Scientist: The target is a putative zinc ribbon domain-containing protein from bacteria, with this sequence: MDFCQSCGMPLENPGDHGTGSDGGIDNDYWCHCLVAGRFTEPDITMEEMIDKVVGYMENHADIPKGQARPMLVTFMPTLKRWKGEGYFPPTLKHKN

The starting binder is a nanobody, numbered sequentially along its chain: EVQLVESGGGLVQAGGSLRLSCVASGITSDIEFMAWYRQPPGNERDWVATIFDDRTLYADSVKGRFTVSRDNAKNTLYLQMNSLEPEDTATYYCWDYKRMIWGQGTLVTVSS

The predicted pose of the binder on its target:
Amino acid sequence: MDFCQSCGMPLENPGDHGTGSDGGIDNDYWCHCLVAGRFTEPDITMEEMIDKVVGYMENHADIPKGQARPMLVTFMPTLKRWKGEGYFPPTLKHKN
Amino acid sequence: EVQLVESGGGLVQAGGSLRLSCVASGITSDIEFMAWYRQPPGNERDWVATIFDDRTLYADSVKGRFTVSRDNAKNTLYLQMNSLEPEDTATYYCWDYKRMIWGQGTLVTVSS
Repeated sequence: MDFCQSCGMPLENPGDHGTGSDGGIDNDYWCHCLVAGRFTEPDITMEEMIDKVVGYMENHADIPKGQARPMLVTFMPTLKRWKGEGYFPPTLKHKN
Repeated sequence: EVQLVESGGGLVQAGGSLRLSCVASGITSDIEFMAWYRQPPGNERDWVATIFDDRTLYADSVKGRFTVSRDNAKNTLYLQMNSLEPEDTATYYCWDYKRMIWGQGTLVTVSS
């Protein structure tokens, strides 16, 4: 699957990919989500990410207001970051 | 240019079945992330089902009755709708997440 495992953005080109700790291309994350093996927003919650993507889709995807969220609430938990396989900062509170 | 064309809608009695098709023309890759939405008369579009990689996701109102599937050789997304109820009456749209485009819709009318 060529979608960012944090925000769901399509990863269509090599330049869309984030980078790992060794500076190499990461296969799972978007370049604005993962840099040098670290999340650019390490403290963001899944609910906050859903809010951001809903706003993006409503502004750019011609989806009626309120109609992106039901799909994203079902979709977002399936991504690696949010289903318990991704990065979680130590000691920070996290709702999932 | 990528276009989505839905078909298979029509009039059916409650308890019946229909199979909707959405043909994606101009796509050179497999169907990876597509969804069905529906717009009941006088209402907003509501999410129905999503296919994402090898997974399928459904709204609670259609679970167990509707099945989304794909045939990548035909660039076609399907929605099998069983045990139809009058509340399923709507225009059904397919949507491509990667390109953020809609089809034109196909009308389903379920009579009691």

How does it sit?

Colleague: The structures are computer models, and every binding effect is predicted from them rather than measured. Binder Phe33, Trp47, Phe52, Trp95 and Tyr97 cover a hydrophobic patch formed by target Phe3, Met57, Ile63, Met71 and Phe75. Binder Tyr37, Tyr97 and Trp102 hydrogen-bond to the target backbone at Gln67, Gly8 and Asp62, respectively.

Scientist: Binder Phe52 rests on target Phe3 and Phe75, and Asp53 grazes Met1. Tyr97 packs against Phe3, Gly8, Met57 and Met71. Any binding benefit from Phe52Arg, Asp53Asn and Tyr97Arg?

Colleague: None. They're a large predicted liability, and no reliable pose emerges. Two aromatic rings give way to charged side chains, which probably suit that oily surface poorly.

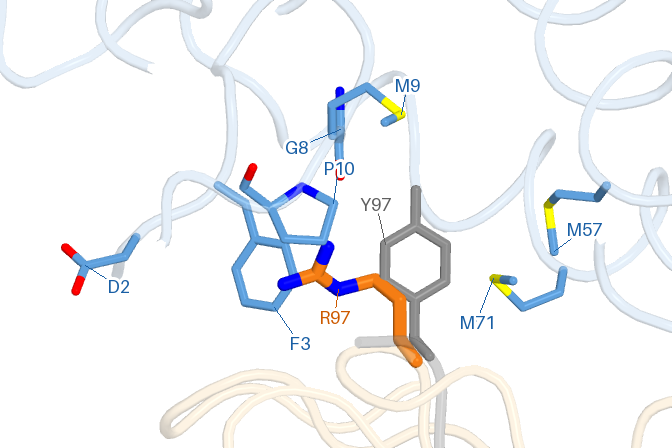
Tyr97Arg laid onto the earlier pose near target Phe3, Gly8 and Met71, with the old side chain gray, the new one orange and target residues blue. Each close-up shows one of several predicted models, with close polar atoms joined by dashes; only those that persist from model to model count as bonds in the text.

Scientist: Binder Glu32 lies near the like-charged target Asp2, while Phe33 touches Phe3, Met71 and Phe75. What do Glu32Lys and Phe33Leu do to predicted binding?

Colleague: Improvement. Lys32 forms a salt bridge with Asp2, Leu33 keeps Met71 and Phe75, and binder Phe52 gains target Thr78. Turning repulsion into attraction plausibly helps, though either substitution could be responsible. Both enter the working design.

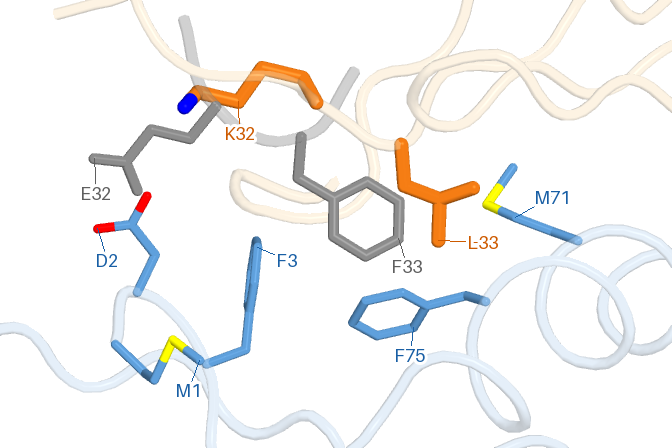
Phe33Leu and Glu32Lys beside target Asp2, Phe3, Met71 and Phe75.

Scientist: Binder Leu33 now sits on target Met71 and Phe75, and Leu57 only brushes Pro70, Val73 and Thr74. What would you expect from Leu33Glu with Leu57Asp?

Colleague: Expect weaker binding, likely. Glu33 trades its partners for Phe3, and Asp57 meets Thr74. The salt bridge to target Asp2 passes from binder Lys32 to Lys98. Carboxylates are costly to strip of water, which may count against them here.

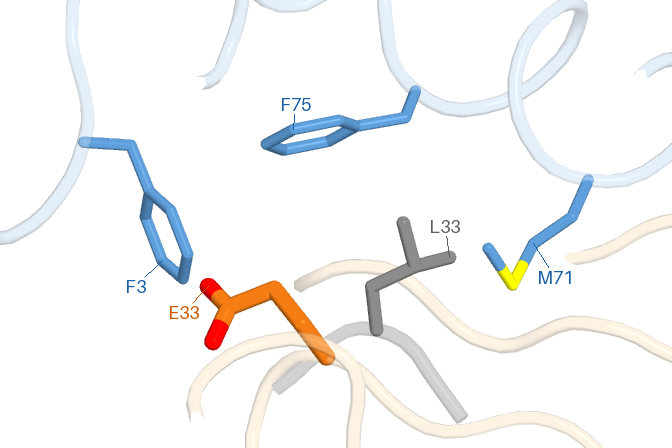
Leu33Glu with target Phe3, Met71 and Phe75.

Scientist: Binder Thr50 touches target Met71, and Lys98 touches Phe3 and Pro10. Tyr97 bonds to Gly8 amid Phe3, Met57, Met71, Leu72 and Phe75. Any gain from Thr50Met, Tyr97Phe and Lys98Asn?

Colleague: No, a predicted loss, and the pose shifts. Met50 adds Phe75 and Asn98 hydrogen-bonds to Glu12, but Phe97 retains only Met57 and Met71. Without a hydroxyl it cannot bond to Gly8, which may loosen the arrangement.

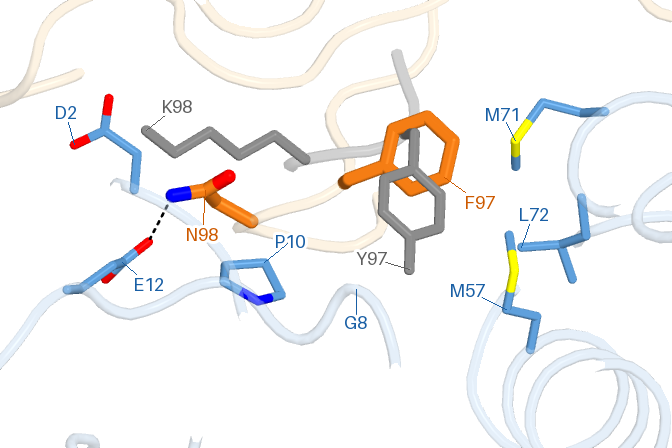
Tyr97Phe and Lys98Asn near target Gly8, Pro10, Glu12 and Met71.

Scientist: Binder Asp30 has no steady partner, Thr50 meets target Met71, and Tyr97 has its Gly8 bond. A verdict on Asp30Leu, Thr50Ser and Tyr97Phe?

Colleague: Decline, as modelled. Leu30 finds no partner, Ser50 scarcely reaches Met71, and Phe97 lacks the bond. The pose moves again, taking binder Leu33 off target Met71 and Phe75. The missing hydroxyl is a shared suspect.

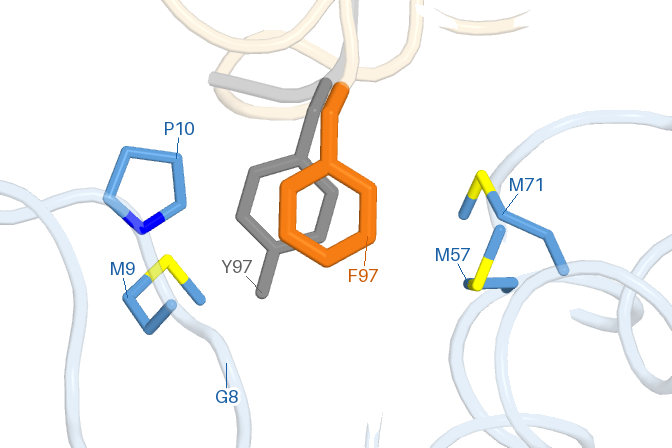
Tyr97Phe, with the old binder laid onto the new pose, near target Gly8, Met57 and Met71.

Scientist: Binder Leu33 contacts target Met71 and Phe75, Ala35 skims Met71, and Met100 lies against Tyr56 and Ala61. What would you expect from Leu33Phe, Ala35Pro and Met100Gln?

Colleague: Expect much weaker binding. Phe33 adds Phe3, but Pro35 has no steady contact and Gln100 loses Tyr56. Binder Trp47 also loses its backbone bond to target Gln67. Proline may disturb its strand, and glutamine offers less hydrophobic surface than methionine.

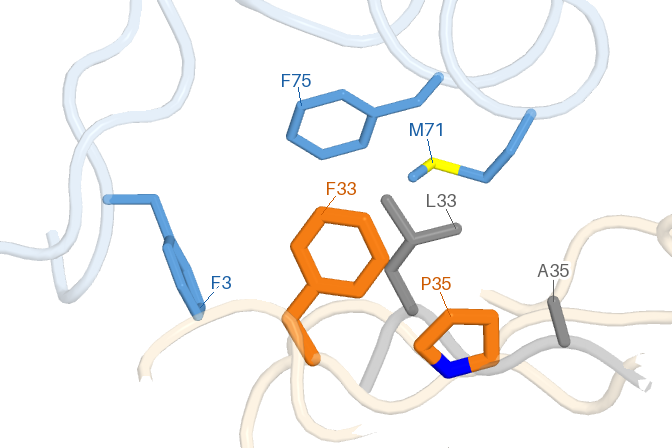
Leu33Phe and Ala35Pro beside target Phe3, Met71 and Phe75.

Scientist: Binder Thr50 rests on target Met71, and Phe52 on Phe75 and Thr78. Any benefit from Thr50Ser with Phe52Tyr?

Colleague: No predicted benefit, no harm. Both keep the same partners, so losing a methyl and adding a hydroxyl seem tolerable together. The working design stays as it is.

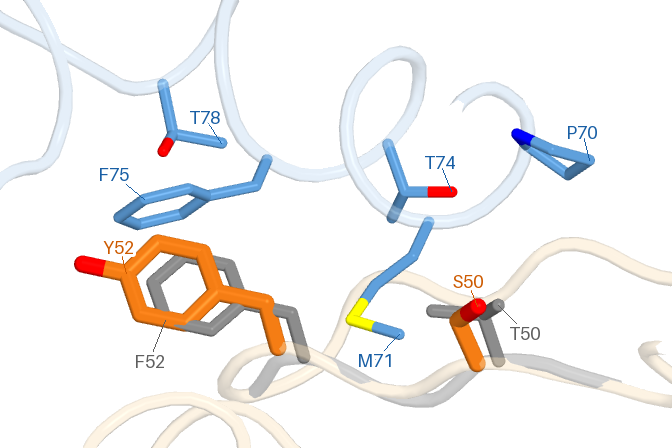
Phe52Tyr and Thr50Ser with target Met71, Phe75 and Thr78.

Scientist: Binder Trp95 covers target Met57, Ile63 and Met71, while Tyr97 spans the patch and bonds to Gly8. How would you sum up Trp95Phe with Tyr97Thr?

Colleague: A predicted decline. Phe95 touches Ala61 and Ile63, and Thr97 hardly reaches Met57. The pose shifts, and binder Tyr37 loses its bond to target Gln67. Shrinking both residues probably leaves the patch underfilled.

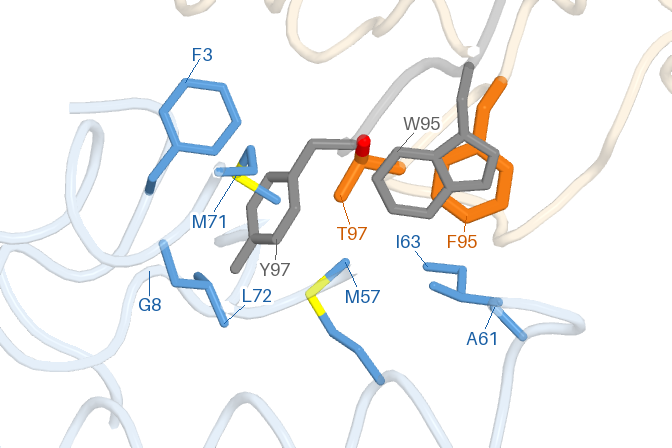
Tyr97Thr and Trp95Phe near target Gly8, Met57, Ile63 and Met71.

Scientist: From those same Trp95 and Tyr97 contacts, what would you expect of Trp95Tyr with Tyr97Leu?

Colleague: Weaker binding, probably. Tyr95 touches target Ile63 and bonds to the Ala61 backbone, but Leu97 just grazes Met57. The binder shifts and loses its salt bridge to Asp2. Hydrophobicity alone seems not to replace tyrosine's reach and hydroxyl at 97.

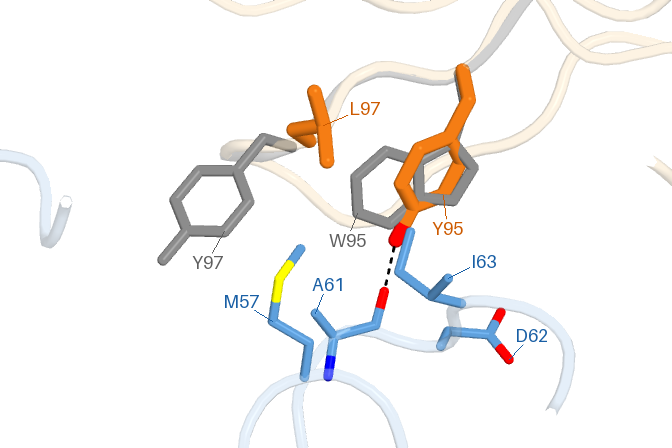
Tyr97Leu and Trp95Tyr, with the old binder laid onto the new pose, near target Met57, Ala61 and Ile63.

Scientist: Binder Ile31 makes no lasting contact, and Phe52 lies on target Phe75 and Thr78. Any binding benefit from Ile31Tyr and Phe52Leu?

Colleague: Yes, a predicted benefit, and both join the working design. Tyr31 has no steady partner either, and Leu52 keeps Phe75 and Thr78. The contacts don't explain the gain, though they suggest position 52 can do without a ring.

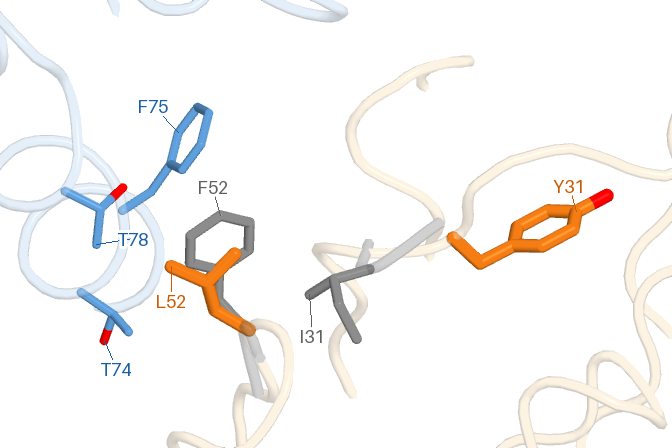
Phe52Leu and Ile31Tyr with target Thr74, Phe75 and Thr78.

Scientist: Binder Leu33 packs against target Met71 and Phe75, and Arg55 lightly touches Thr74 and Thr78. A verdict on Leu33Met with Arg55Lys?

Colleague: Decline, by prediction. Met33 keeps both partners, and Lys55 brushes only Thr78. So little changes that the cause is unclear, although flexible methionine may cost more to hold still than leucine.

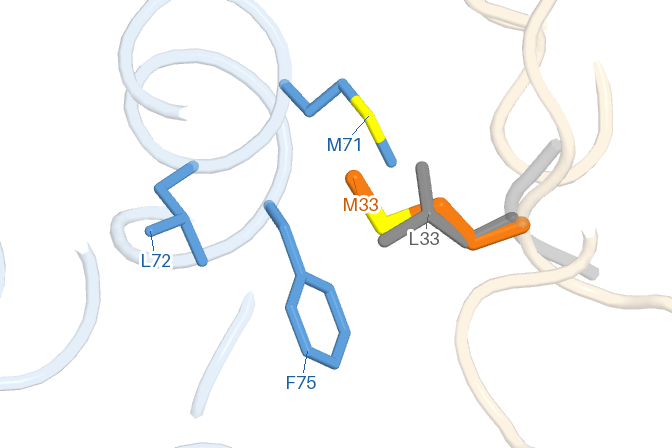
Leu33Met beside target Met71, Leu72 and Phe75.

Scientist: Binder Ala35 now touches target Met71, and Leu52 touches Phe75 and Thr78. What would you expect from Ala35Ile and Leu52Met?

Colleague: Expect weaker binding. Both keep their partners, but binder Leu33 and Tyr37 lose target Met71. The bulkier Ile35 may crowd its neighbours away from it.

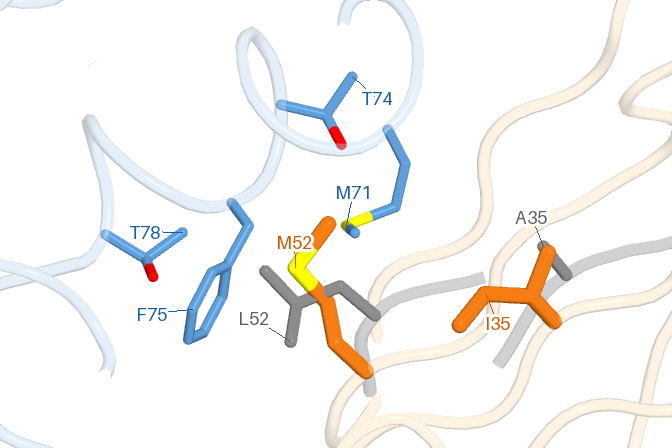
Leu52Met and Ala35Ile near target Met71, Phe75 and Thr78.

Scientist: Binder Leu52 has target Phe75 and Thr78, while Tyr97 bonds to Gly8 and covers Phe3, Met57, Met71 and Phe75. Any gain from Leu52Gln with Tyr97Phe?

Colleague: None. They're a large predicted liability. Gln52 keeps its partners and hydrogen-bonds to Thr78. Phe97 retains the hydrophobic contacts but loses Gly8, and binder Leu33 and Tyr37 come off Met71. A new bond elsewhere apparently doesn't make up for those losses.

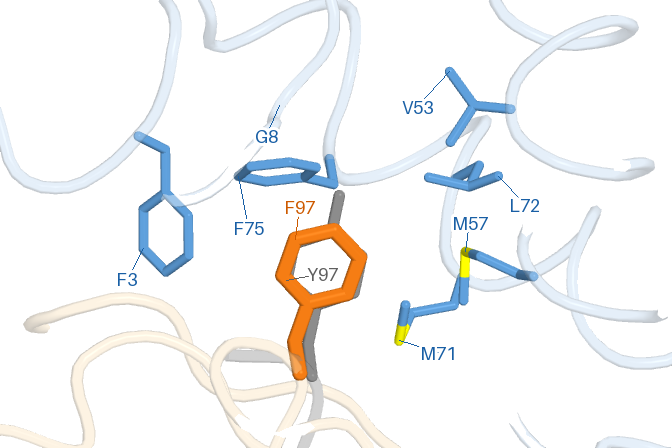
Tyr97Phe among target Phe3, Gly8, Met57, Met71 and Phe75.

Scientist: Binder Leu52 still meets target Phe75 and Thr78, and Leu57 skims Pro70, Val73 and Thr74. A verdict on Leu52His with Leu57Gly?

Colleague: Improvement, as computed. His52 rests on Phe75 and hydrogen-bonds to Thr78, while Gly57 just grazes Thr74. Binder Trp47 gains target Met71 and Arg55 gains Thr78, though Tyr37 loses Met71. Removing a barely used side chain may let the others settle closer. Both substitutions carry forward.

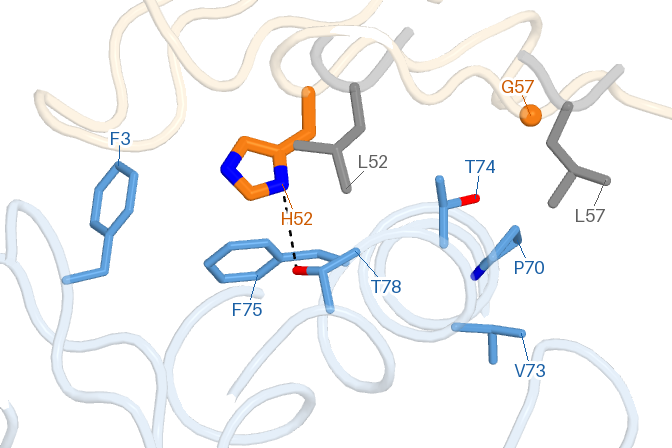
Leu52His and Leu57Gly near target Thr74, Phe75 and Thr78.

Scientist: Binder Leu33 now reaches target Phe3, Met71 and Phe75, and Trp95 covers Met57, Ile63 and Met71. What would you expect from Leu33Phe with Trp95Met?

Colleague: Much weaker binding, likely. Phe33 adds no partners, and Met95 loses Met57. Binder Thr50 also loses target Thr74, and Tyr97 its packing against Gly8. Extra bulk at 33 or the loss of a rigid ring at 95 could be responsible.

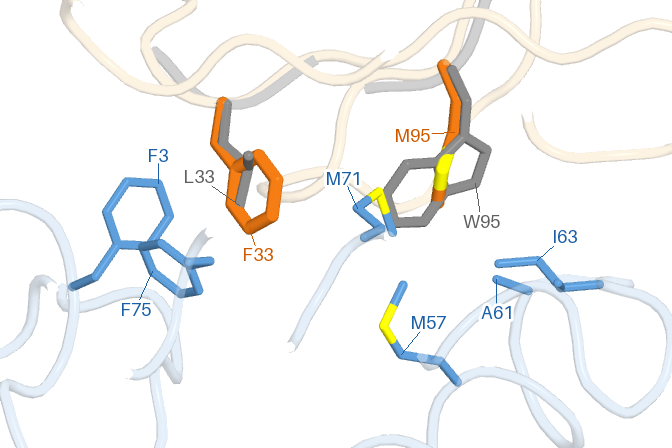
Trp95Met and Leu33Phe with target Phe3, Met57, Ile63, Met71 and Phe75.

Scientist: Binder Leu33 and Tyr97 share target Phe3, Met71 and Phe75, and Tyr97 also meets Met57 and bonds to Gly8. Any benefit from Leu33Met with Tyr97Phe?

Colleague: No, a large predicted loss. Met33 lets go of Phe3. Phe97 keeps all the packing and even adds Leu72, but lacks the Gly8 bond. That points to the hydroxyl again, although Met33 also appeared in an earlier weaker variant.

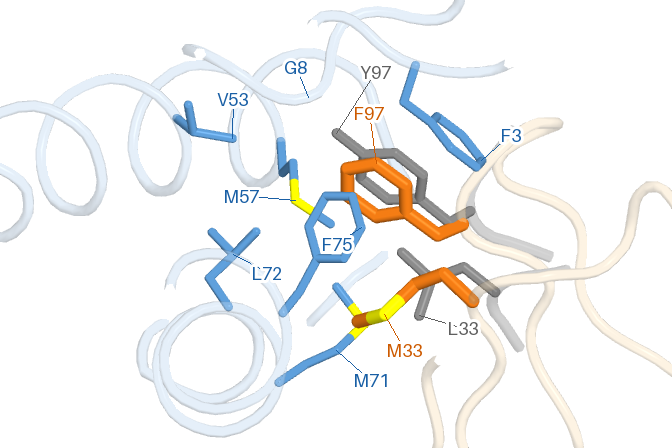
Tyr97Phe and Leu33Met among target Phe3, Gly8, Met71, Leu72 and Phe75.

Scientist: Binder His52 touches target Phe75 and bonds to Thr78, Asp53 has no steady partner, and Trp95 covers Met57, Ile63 and Met71. A verdict on His52Ile, Asp53Glu and Trp95Tyr?

Colleague: Improvement, in the predictions, so the working design takes all three. Ile52 keeps Phe75 without the bond, Glu53 stays unengaged, and Tyr95 holds Ile63 and Met71. Binder Arg55 gains target Thr74 and Pro77, which may help. Tyr95 fared poorly alongside Leu97, so it may depend on having Tyr97 nearby.

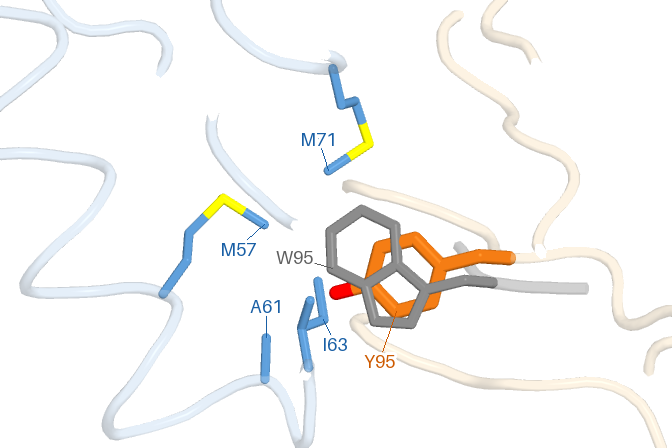
Trp95Tyr beside target Met57, Ala61, Ile63 and Met71.

Scientist: Binder Tyr97 bonds to target Gly8 and covers Phe3, Met57, Met71 and Phe75. Met100 lies along Tyr56, His60 and Ala61. What would you expect from Tyr97Thr with Met100Ala?

Colleague: Expect much weaker binding. Thr97 keeps only Met71, and Ala100 has no lasting contact. Binder Tyr95 loses target Met71, and Arg55 its backbone bond to Thr74. Both replacements are probably too short to cover these surfaces.

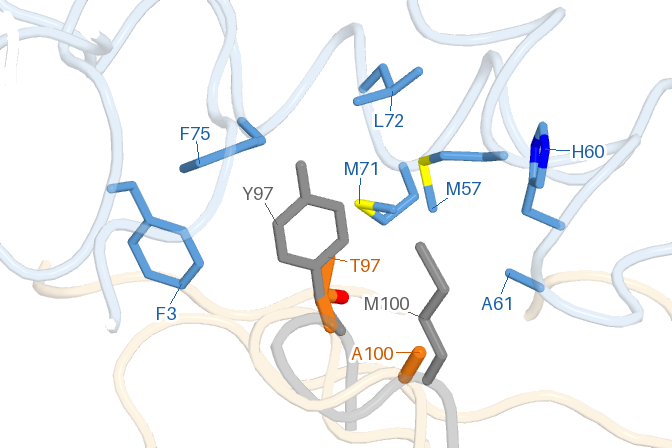
Tyr97Thr and Met100Ala near target Phe3, Met57, His60, Ala61 and Met71.

Scientist: Which design comes out best overall?

Colleague: The one carrying Ile31Tyr, Glu32Lys, Phe33Leu, Phe52Ile, Asp53Glu, Leu57Gly and Trp95Tyr. Its modelled interface is confident, and it is predicted to bind far better than the start: EVQLVESGGGLVQAGGSLRLSCVASGITSDYKLMAWYRQPPGNERDWVATIIEDRTGYADSVKGRFTVSRDNAKNTLYLQMNSLEPEDTATYYCYDYKRMIWGQGTLVTVSS

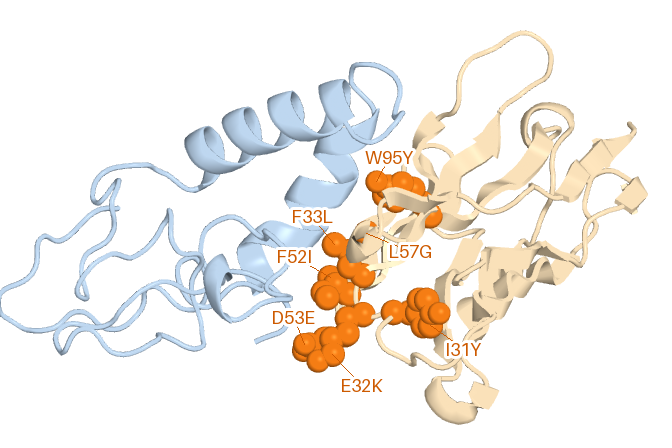
The whole final complex, with the target pale blue, the binder pale orange and the side chains that differ from the start as orange spheres.

Scientist: So what does this target want from a binder?

Colleague: The predictions favor hydrophobic cover over target Phe3, Met57, Ile63, Met71 and Phe75, secured by backbone hydrogen bonds. Binder Tyr97 supplies both, and every variant replacing it fares worse, though always with other substitutions present. They also favor leucine at binder 33, an aromatic ring at 95, a small residue at 35, and methionine at 100 against target Tyr56, His60 and Ala61.

At the rim, the favored design pairs binder Lys32 with target Asp2 and lays Arg55 along Thr74, Pro77 and Thr78. Binder Tyr37 and Trp47 bond to target Gln67, and Trp102 to Asp62. Binder position 52 accepts several side chains against Phe75, and 57 can do without one. The predictions disfavor putting charges on the hydrophobic patch, enlarging 33 or 35, shortening 97 or 100, and giving up the hydroxyl that reaches target Gly8.